A glutamate on a helix, with a leucine and an isoleucine close by, sat at the heart of this site, placing a negative charge beside a greasy surface. The target was a putative Zn-dependent protease with an MMP-like domain, and the binder was a nanobody. Every structure and every verdict on binding here came from prediction, and none from experiment.

Target: MPISLTRSELFDDYVRESVERLERRWPQLIDVEFAVQEVPLADAGAPEPEAVPLGRVIAAAQGRKSRIIVYRRPVEIRVKTRDDRAALVHEILIEQVADLLGLSPDAIDPRYDEE

Starting nanobody, numbered sequentially along its chain: EVQLVESGGGVVQPGGSLRLSCAASGFTFSDYNMHWVRQAPGKGPEWVSSIRAKRGFRLYADSVKGRFTISRDNSKNTLYLQMNSLRPEDTALYYCARTKPGRSSYDLSLSNLEYSSQGTLVTVSS

The predicted pose of the binder on its target:
């Protein structure tokens, strides 16, 4: 029924919360498109047994904003609890934003290396 | 210059165990996320496992989950892969790799990884 969240709605919440945290510290991220996809594109150029990525960073190109993608199913396969999924999503996003901005993950979020 | 030297490969029967090591030099090992990649005869490279520079997630390919354990010792600049319950399909040349400076480890494409070249051969056969 409409009261319970689907798996994808719950995952979208993890991503949204992480993005909001990062944007509060780095307002320039408002110009970045953050997206969730179920799986990487059905890319026949990388069939089995190649790795299945958890995310992707696409730098801005002519006429397009930078884009950061998190892949839901690959994350859910690797970690199972809601807390672990939220934590892994946040780590993925920290590293992707660091990649995009040319900074270290610690600079993006000092809690990246905390226990 | 970055050097990654793998060792510990060998011939083992199905169900056996091996422990691979990767000695790193030429960079600050403790700053880099590290990976194992393998290449079976006649096939393309396959990502096996990843470990963060500091505490965090250890990730495994589905084909090895539950059987392989990645670890590192930053004081010895060494990456490890403990391989248990080995199967014939685990036969491959195993490489360690680091994430390229400034790139994300979670885009597990080979373009984000750096290798030094040699690898260590694991053969699982009866």
């Amino acid at each position: 029924m409409p009261i319970s969240l689907t798996r994808s709605e719950l995952f979208d919440d993890y991503v949204r919360e992480s993005v909001e945290r990062l944007e509060r510290r780095w307002p320039q991220l408002i110009d970045v498109e953050f997206a969730v996809q179920e799986v990487p594109l059905a890319d026949a150029g990388a069939p089995e047994p190649e790795a299945v990525p958890l995310g992707r960073v696409i730098a801005a190109a002519q006429g397009r904003k930078s884009r950061i993608i998190v892949y839901r199913r690959p994350v859910e396969i690797r970690v199972k609890t809601r807390d672990d999924r939220a934590a892994l999503v946040h780590e993925i996003l920290i590293e992707q934003v660091a990649d995009l901005l040319g900074l270290s993950p610690d600079a993006i979020d000092p809690r990246y290396d905390e226990e | 210059e970055v050097q990654l030297v793998e060792s510990g490969g060998g011939v083992v029967q199905p169900g056996g165990s091996l422990r691979l090591s990767c000695a790193a030099s030429g960079f600050t090992f403790s700053d880099y996320n590290m990976h194992w990649v393998r290449q079976a005869p006649g096939k393309g490279p396959e990502w096996v496992s990843s470990i963060r520079a500091k505490r965090g997630f250890r990730l495994y390919a589905d084909s090895v989950k539950g059987r392989f354990t990645i670890s590192r010792d930053n004081s010895k600049n060494t990456l490890y892969l403990q391989m248990n319950s080995l199967r014939p399909e685990d036969t491959a040349l195993y490489y360690c790799a680091r994430t390229k400076p400034g790139r994300s480890s979670y885009d597990l494409s080979l373009s984000n990884l750096e290798y030094s070249s040699q690898g260590t051969l694991v053969t699982v056969s009866s």

That glutamate was the target's E91. At the start, the binder's R52 formed a salt bridge with it, F57 lay against it, and Y106 hydrogen-bonded to it while resting on the target's L54, L88 and I92.

## Variant 1

R52T/R103G/D107S/L108I was disfavored by the calculation relative to the starting design. Three of the swaps removed charges: binder R52 had paired with target E91 and D113, binder R103 with target D99, and binder D107 with target R56. No reliable pose emerged, perhaps because so many salt bridges went at once.

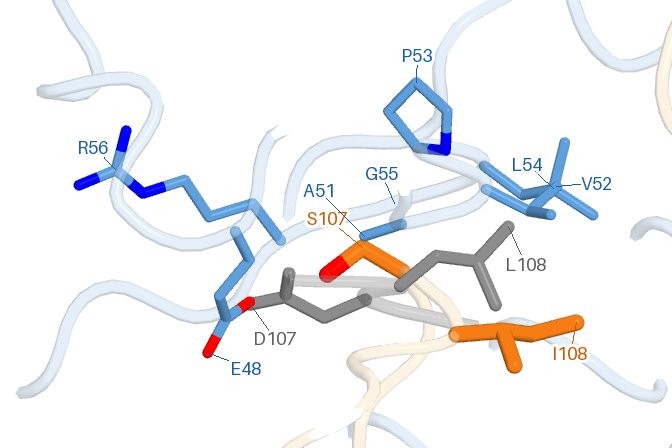
D107S and L108I near target P53 and R56, with old side chains in gray, new ones in orange and target residues in blue. In every panel, a dashed line is a polar contact in that particular model; the discussion ignores those that don't recur across predictions.

## Variant 2

With R52T/L110P, predicted affinity decreased. Binder R52 had reached target E91, Y112 and D113, whereas binder L110 had no steady partner. The shorter, neutral threonine may have cost those contacts in this setting, but the complex was uncertain and neither swap was tested alone.

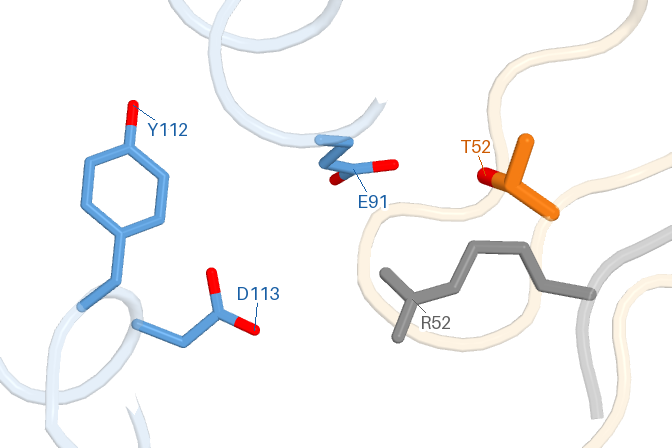
R52T beside target E91, Y112 and D113.

## Variant 3

R55K/F57S/L59N/S104F brought a predicted loss. Binder F57 had covered a patch including target V79, A87 and L88, and binder L59 had leaned on target R78. Small polar replacements would plausibly cover that surface poorly, although the model could not place this variant with confidence.

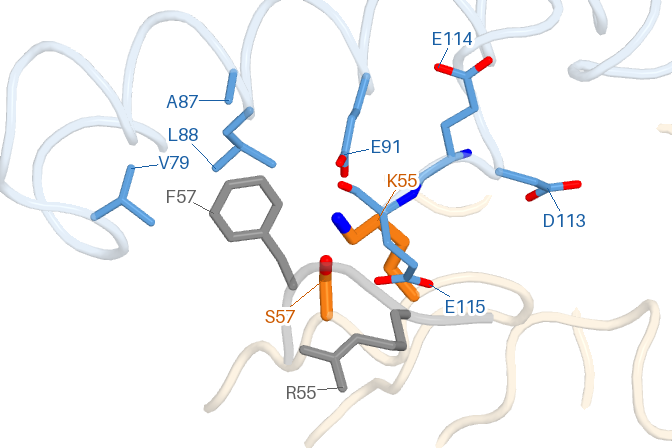
F57S and R55K near target V79, L88 and E115, with the variant laid onto the starting pose.

## Variant 4

Y32E/R52S/F57I/L108I was predicted to weaken binding. Binder Y32 had made no lasting contact, but binder R52 and F57 had both met target E91, and binder L108 had touched target P53. Without a dependable new pose, the loss could not be traced to one swap.

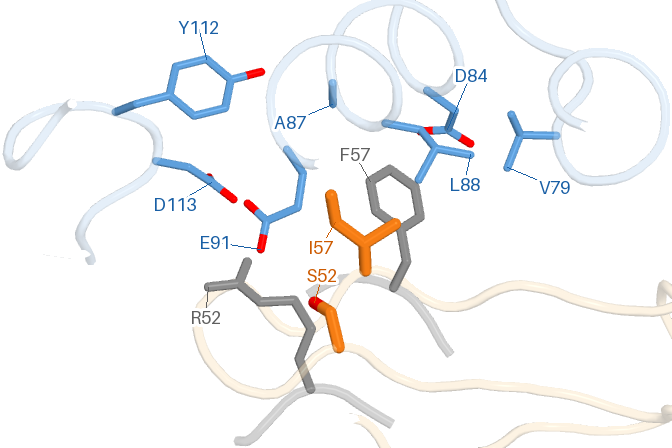
F57I and R52S around target L88, E91 and D113.

## Variant 5

R52Y/Y106I made the nanobody less likely to bind, by the model, and left its placement unresolved. Binder R52 and Y106 had supplied the salt bridge and hydrogen bond to target E91, so replacing both may have left that carboxylate short of partners.

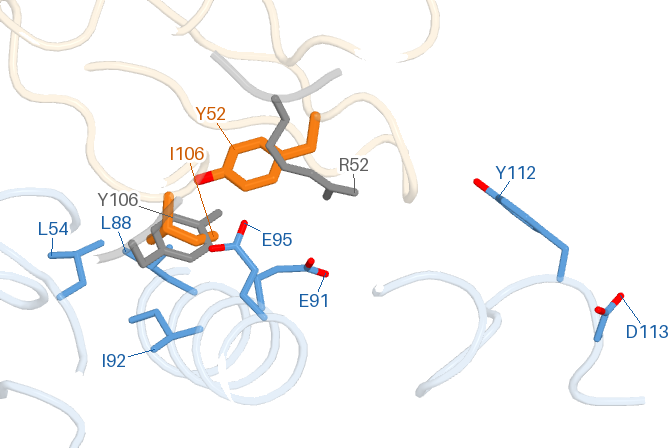
Y106I and R52Y among target L54, E91, I92 and Y112.

## Variant 6

The calculation disfavored K54Y/G56R/G102H/R103K. Tyrosine could not keep binder K54's salt bridge to target D113, and two binder glycines that had grazed target E91 and D99 became bulky. Lost charge or crowding could have mattered, but there was no trustworthy pose to check. The starting design remained the current lead.

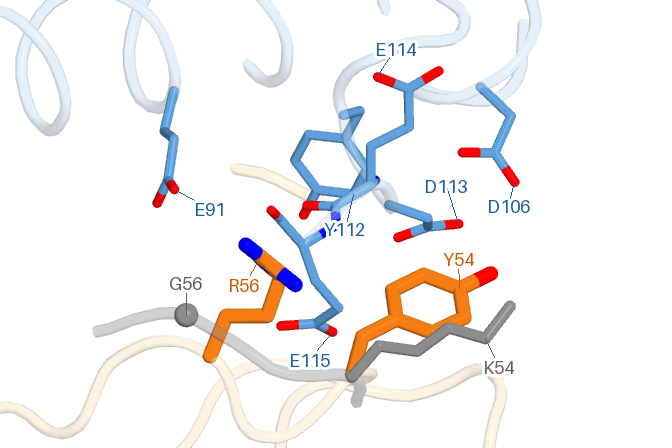
K54Y and G56R near target E91 and D113, with the variant superimposed on the starting pose.

## Variant 7

N33T/F57I produced a large predicted gain and became the current lead. Binder T33 gave up the asparagine's hydrogen bond to target E95, while binder I57 kept the hydrophobic patch of target V79, A87 and L88.

The pose also shifted. Binder R52 lost its packing against target E91 and Y112 but reached target L88 and formed a salt bridge with E95. Binder K54 added one with target D106. A smaller hydrophobic side chain may have let the nanobody settle differently, though the two swaps shared the credit.

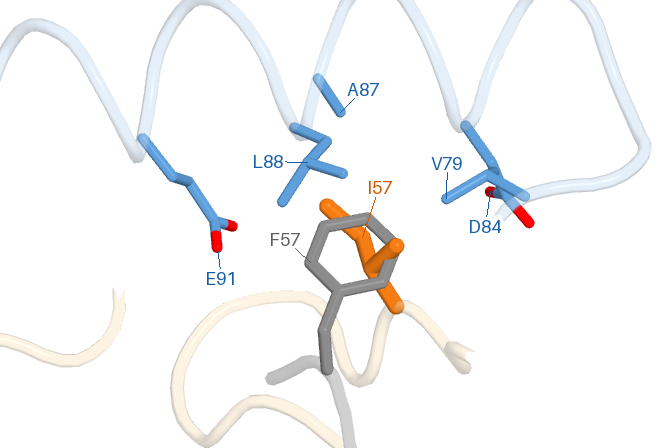
F57I against target V79, A87 and L88.

## Variant 8

Predicted affinity decreased sharply with L59Q/S105Y/Y106S/D107Y. In the current lead, binder L59 lay against target R78, V79 and L88, and binder Y106 against target G55, I92, E95 and Q96. Glutamine and serine probably sacrificed much of that packing, and no convincing complex was found.

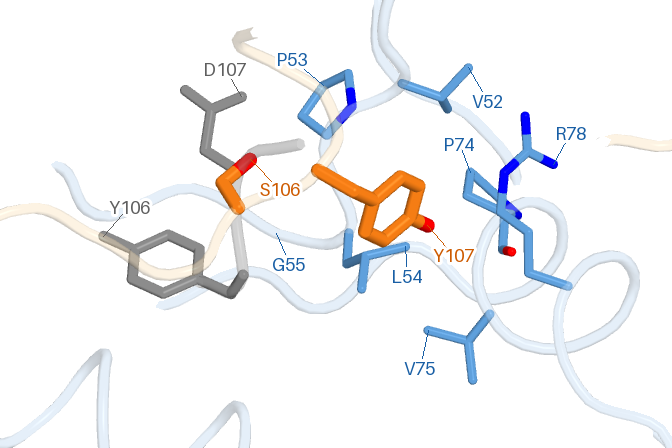
Y106S and D107Y near target P53, L54 and G55, with the variant laid onto the lead's pose.

## Variant 9

Y106F/L110R was disfavored by the calculation. Binder F106 still nestled among target L54, L88 and I92, but lacked the tyrosine's hydrogen bonds to target L54, E95 and D99. Binder R110 gained a salt bridge to target E50 where leucine had only brushed the surface. The lost bonds may have outweighed that new pairing.

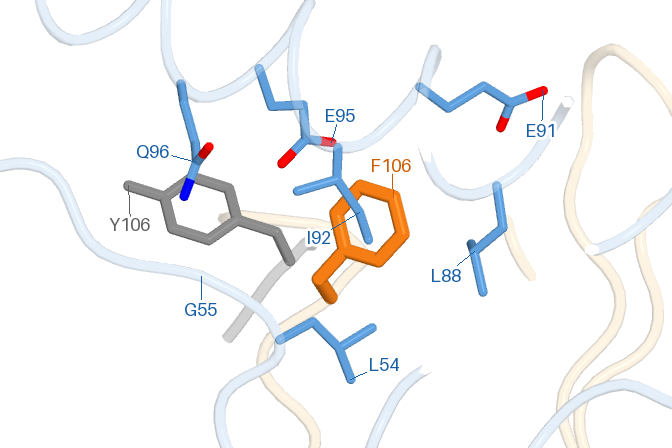
Y106F among target L54, L88, I92 and E95.

## Variant 10

R58Y/D107S gave a large predicted loss. Binder R58 had only skimmed target R78 and V79, as binder D107 had target P53, yet the variant had no reliable pose. Such faint contacts did not explain the result.

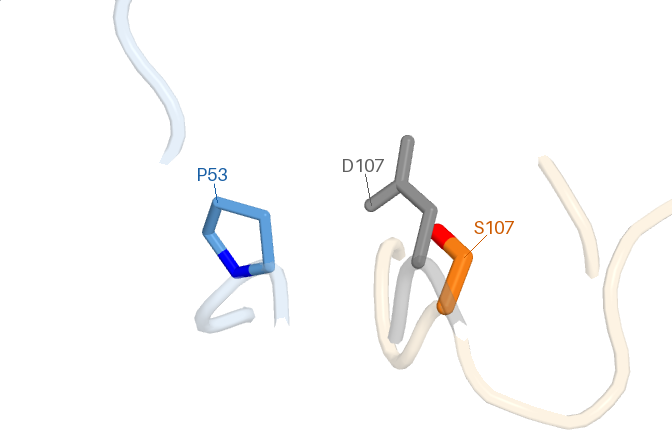
D107S beside target P53, with the variant overlaid on the lead's pose.

## Variant 11

R55N/Y106V was predicted to weaken binding greatly. Binder R55 had held target Y112 through packing and hydrogen bonds, and binder Y106 had spanned the target's strand and helix, from G55 to I92. The shorter replacements likely lacked that reach, though their positions were uncertain.

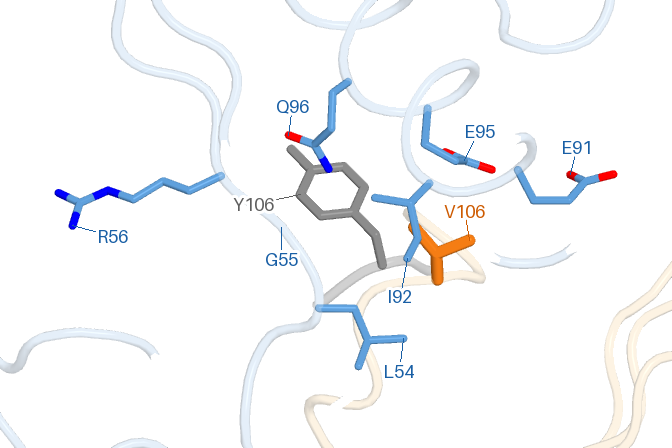
Y106V near target L54, G55, I92 and E95.

## Variant 12

By the model, K54Y/R55Q/R58W/Y106H was far less likely to bind. It removed three positive charges, including binder K54, the partner of target D106 and D113, and put a smaller, more polar ring at binder position 106. Either change could have hurt at this acidic, partly greasy site, and no clear pose distinguished them.

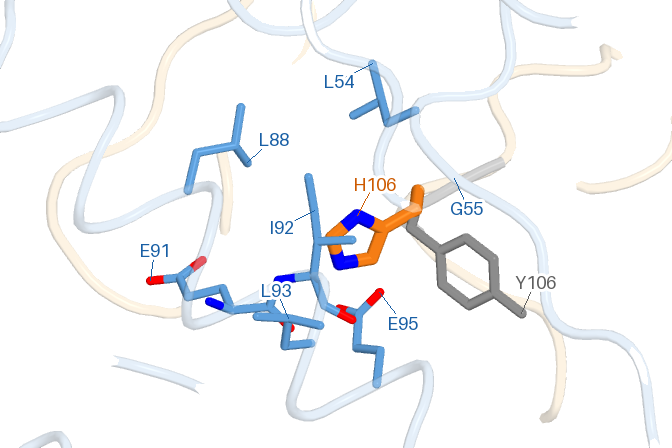
Y106H among target L54, E91 and I92, with the variant placed on the lead's pose.

## Variant 13

Predicted affinity increased with R58K/L108I, and both swaps entered the current lead. Binder K58 stayed as peripheral as the arginine. Where leucine had made only glancing contacts, binder I108 packed against target V52 and formed a backbone hydrogen bond with it. Binder Y106 also gained a backbone bond to target G55 while losing one to target E95. Closer backbone pairing along this stretch may have accounted for the gain.

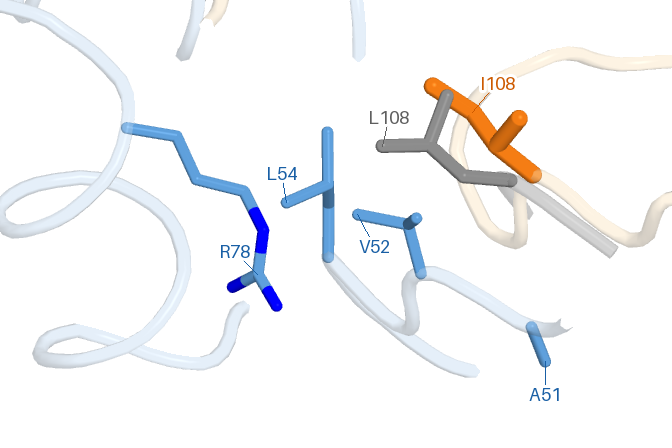
L108I beside target A51, V52 and L54.

## Variant 14

R52T/S105N/I108L/L110P was favored by the calculation and became the current lead. Binder T52 made a hydrogen bond to target E91 in place of the arginine's salt bridges. The other positions kept their partners: binder N105 held the backbone bond to target E95, the restored L108 stayed paired with target V52, and P110 rested on target E50.

The pairing with target V52 therefore did not require isoleucine. R52T/L110P had also been a predicted loss in the starting design, which suggested that its effect depended on the surrounding swaps or the shifted pose.

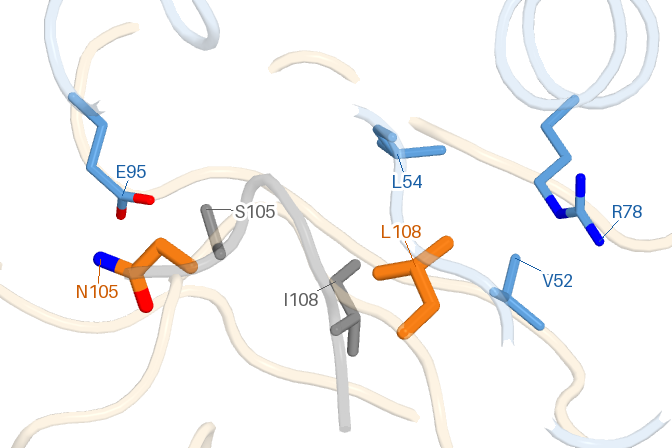
I108L and S105N near target V52 and E95.

## Variant 15

K54H/N105K led to a large predicted loss. Binder K54 had formed salt bridges with target D106 and D113, whereas histidine lay against target D113 and E115 with neither bridge. Binder K105 exchanged the backbone bond to target E95 for a salt bridge with target E91. The pose shifted, and binder T52 left target E91 for D113. Moving the positive charge may have drawn the nanobody into a poorer fit.

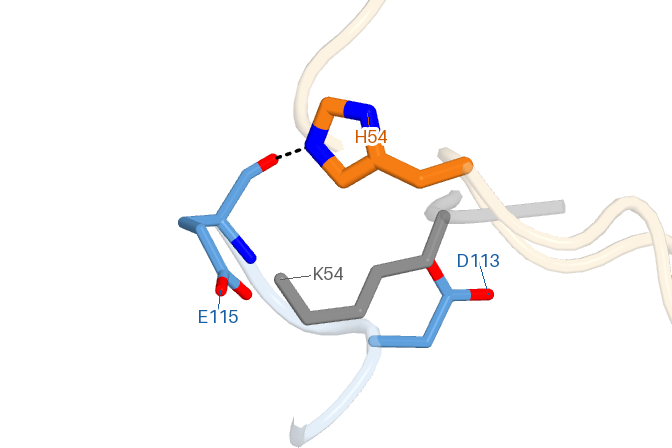
K54H beside target D113 and E115, with the previous binder laid onto the new pose.

## The overall ranking

Variant 14 was the best design, with a confidently modelled interface and a large predicted gain over the start. It carried N33T/R52T/F57I/R58K/S105N/L110P.

Final nanobody: EVQLVESGGGVVQPGGSLRLSCAASGFTFSDYTMHWVRQAPGKGPEWVSSITAKRGIKLYADSVKGRFTISRDNSKNTLYLQMNSLRPEDTALYYCARTKPGRSNYDLSPSNLEYSSQGTLVTVSS

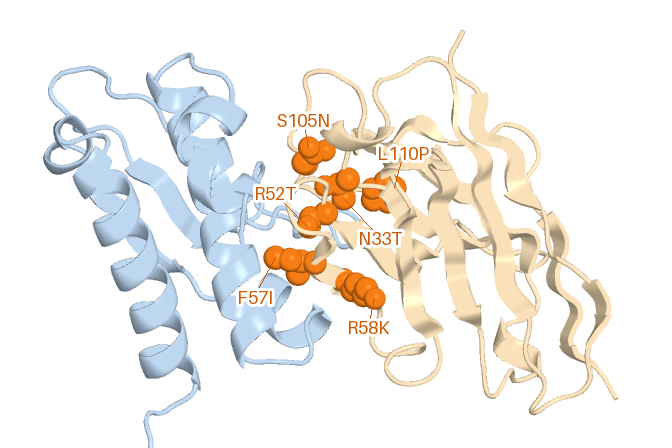
The final complex, with the target in pale blue, the binder in pale orange and side chains that differ from the start as orange spheres.

## What the target asked of a binder

The predictions favored tyrosine at binder position 106, with its ring against target L54, L88 and I92 and a hydrogen bond to target E91. They favored aliphatic side chains at binder positions 57 and 59, around target L88, and lysine at 54, facing target D106 and D113. Binder R55 added a salt bridge to target E115, and in the final setting a small polar threonine at 52 sufficed for target E91. Binder positions 104 and 105 hydrogen-bonded to target E95, and either leucine or isoleucine at 108 allowed backbone pairing with target V52.

Since swaps always came in groups, these preferences remained inferences. With that caution, the predictions argued against replacing binder Y106, removing the charge at 54, or making 57 and 59 polar.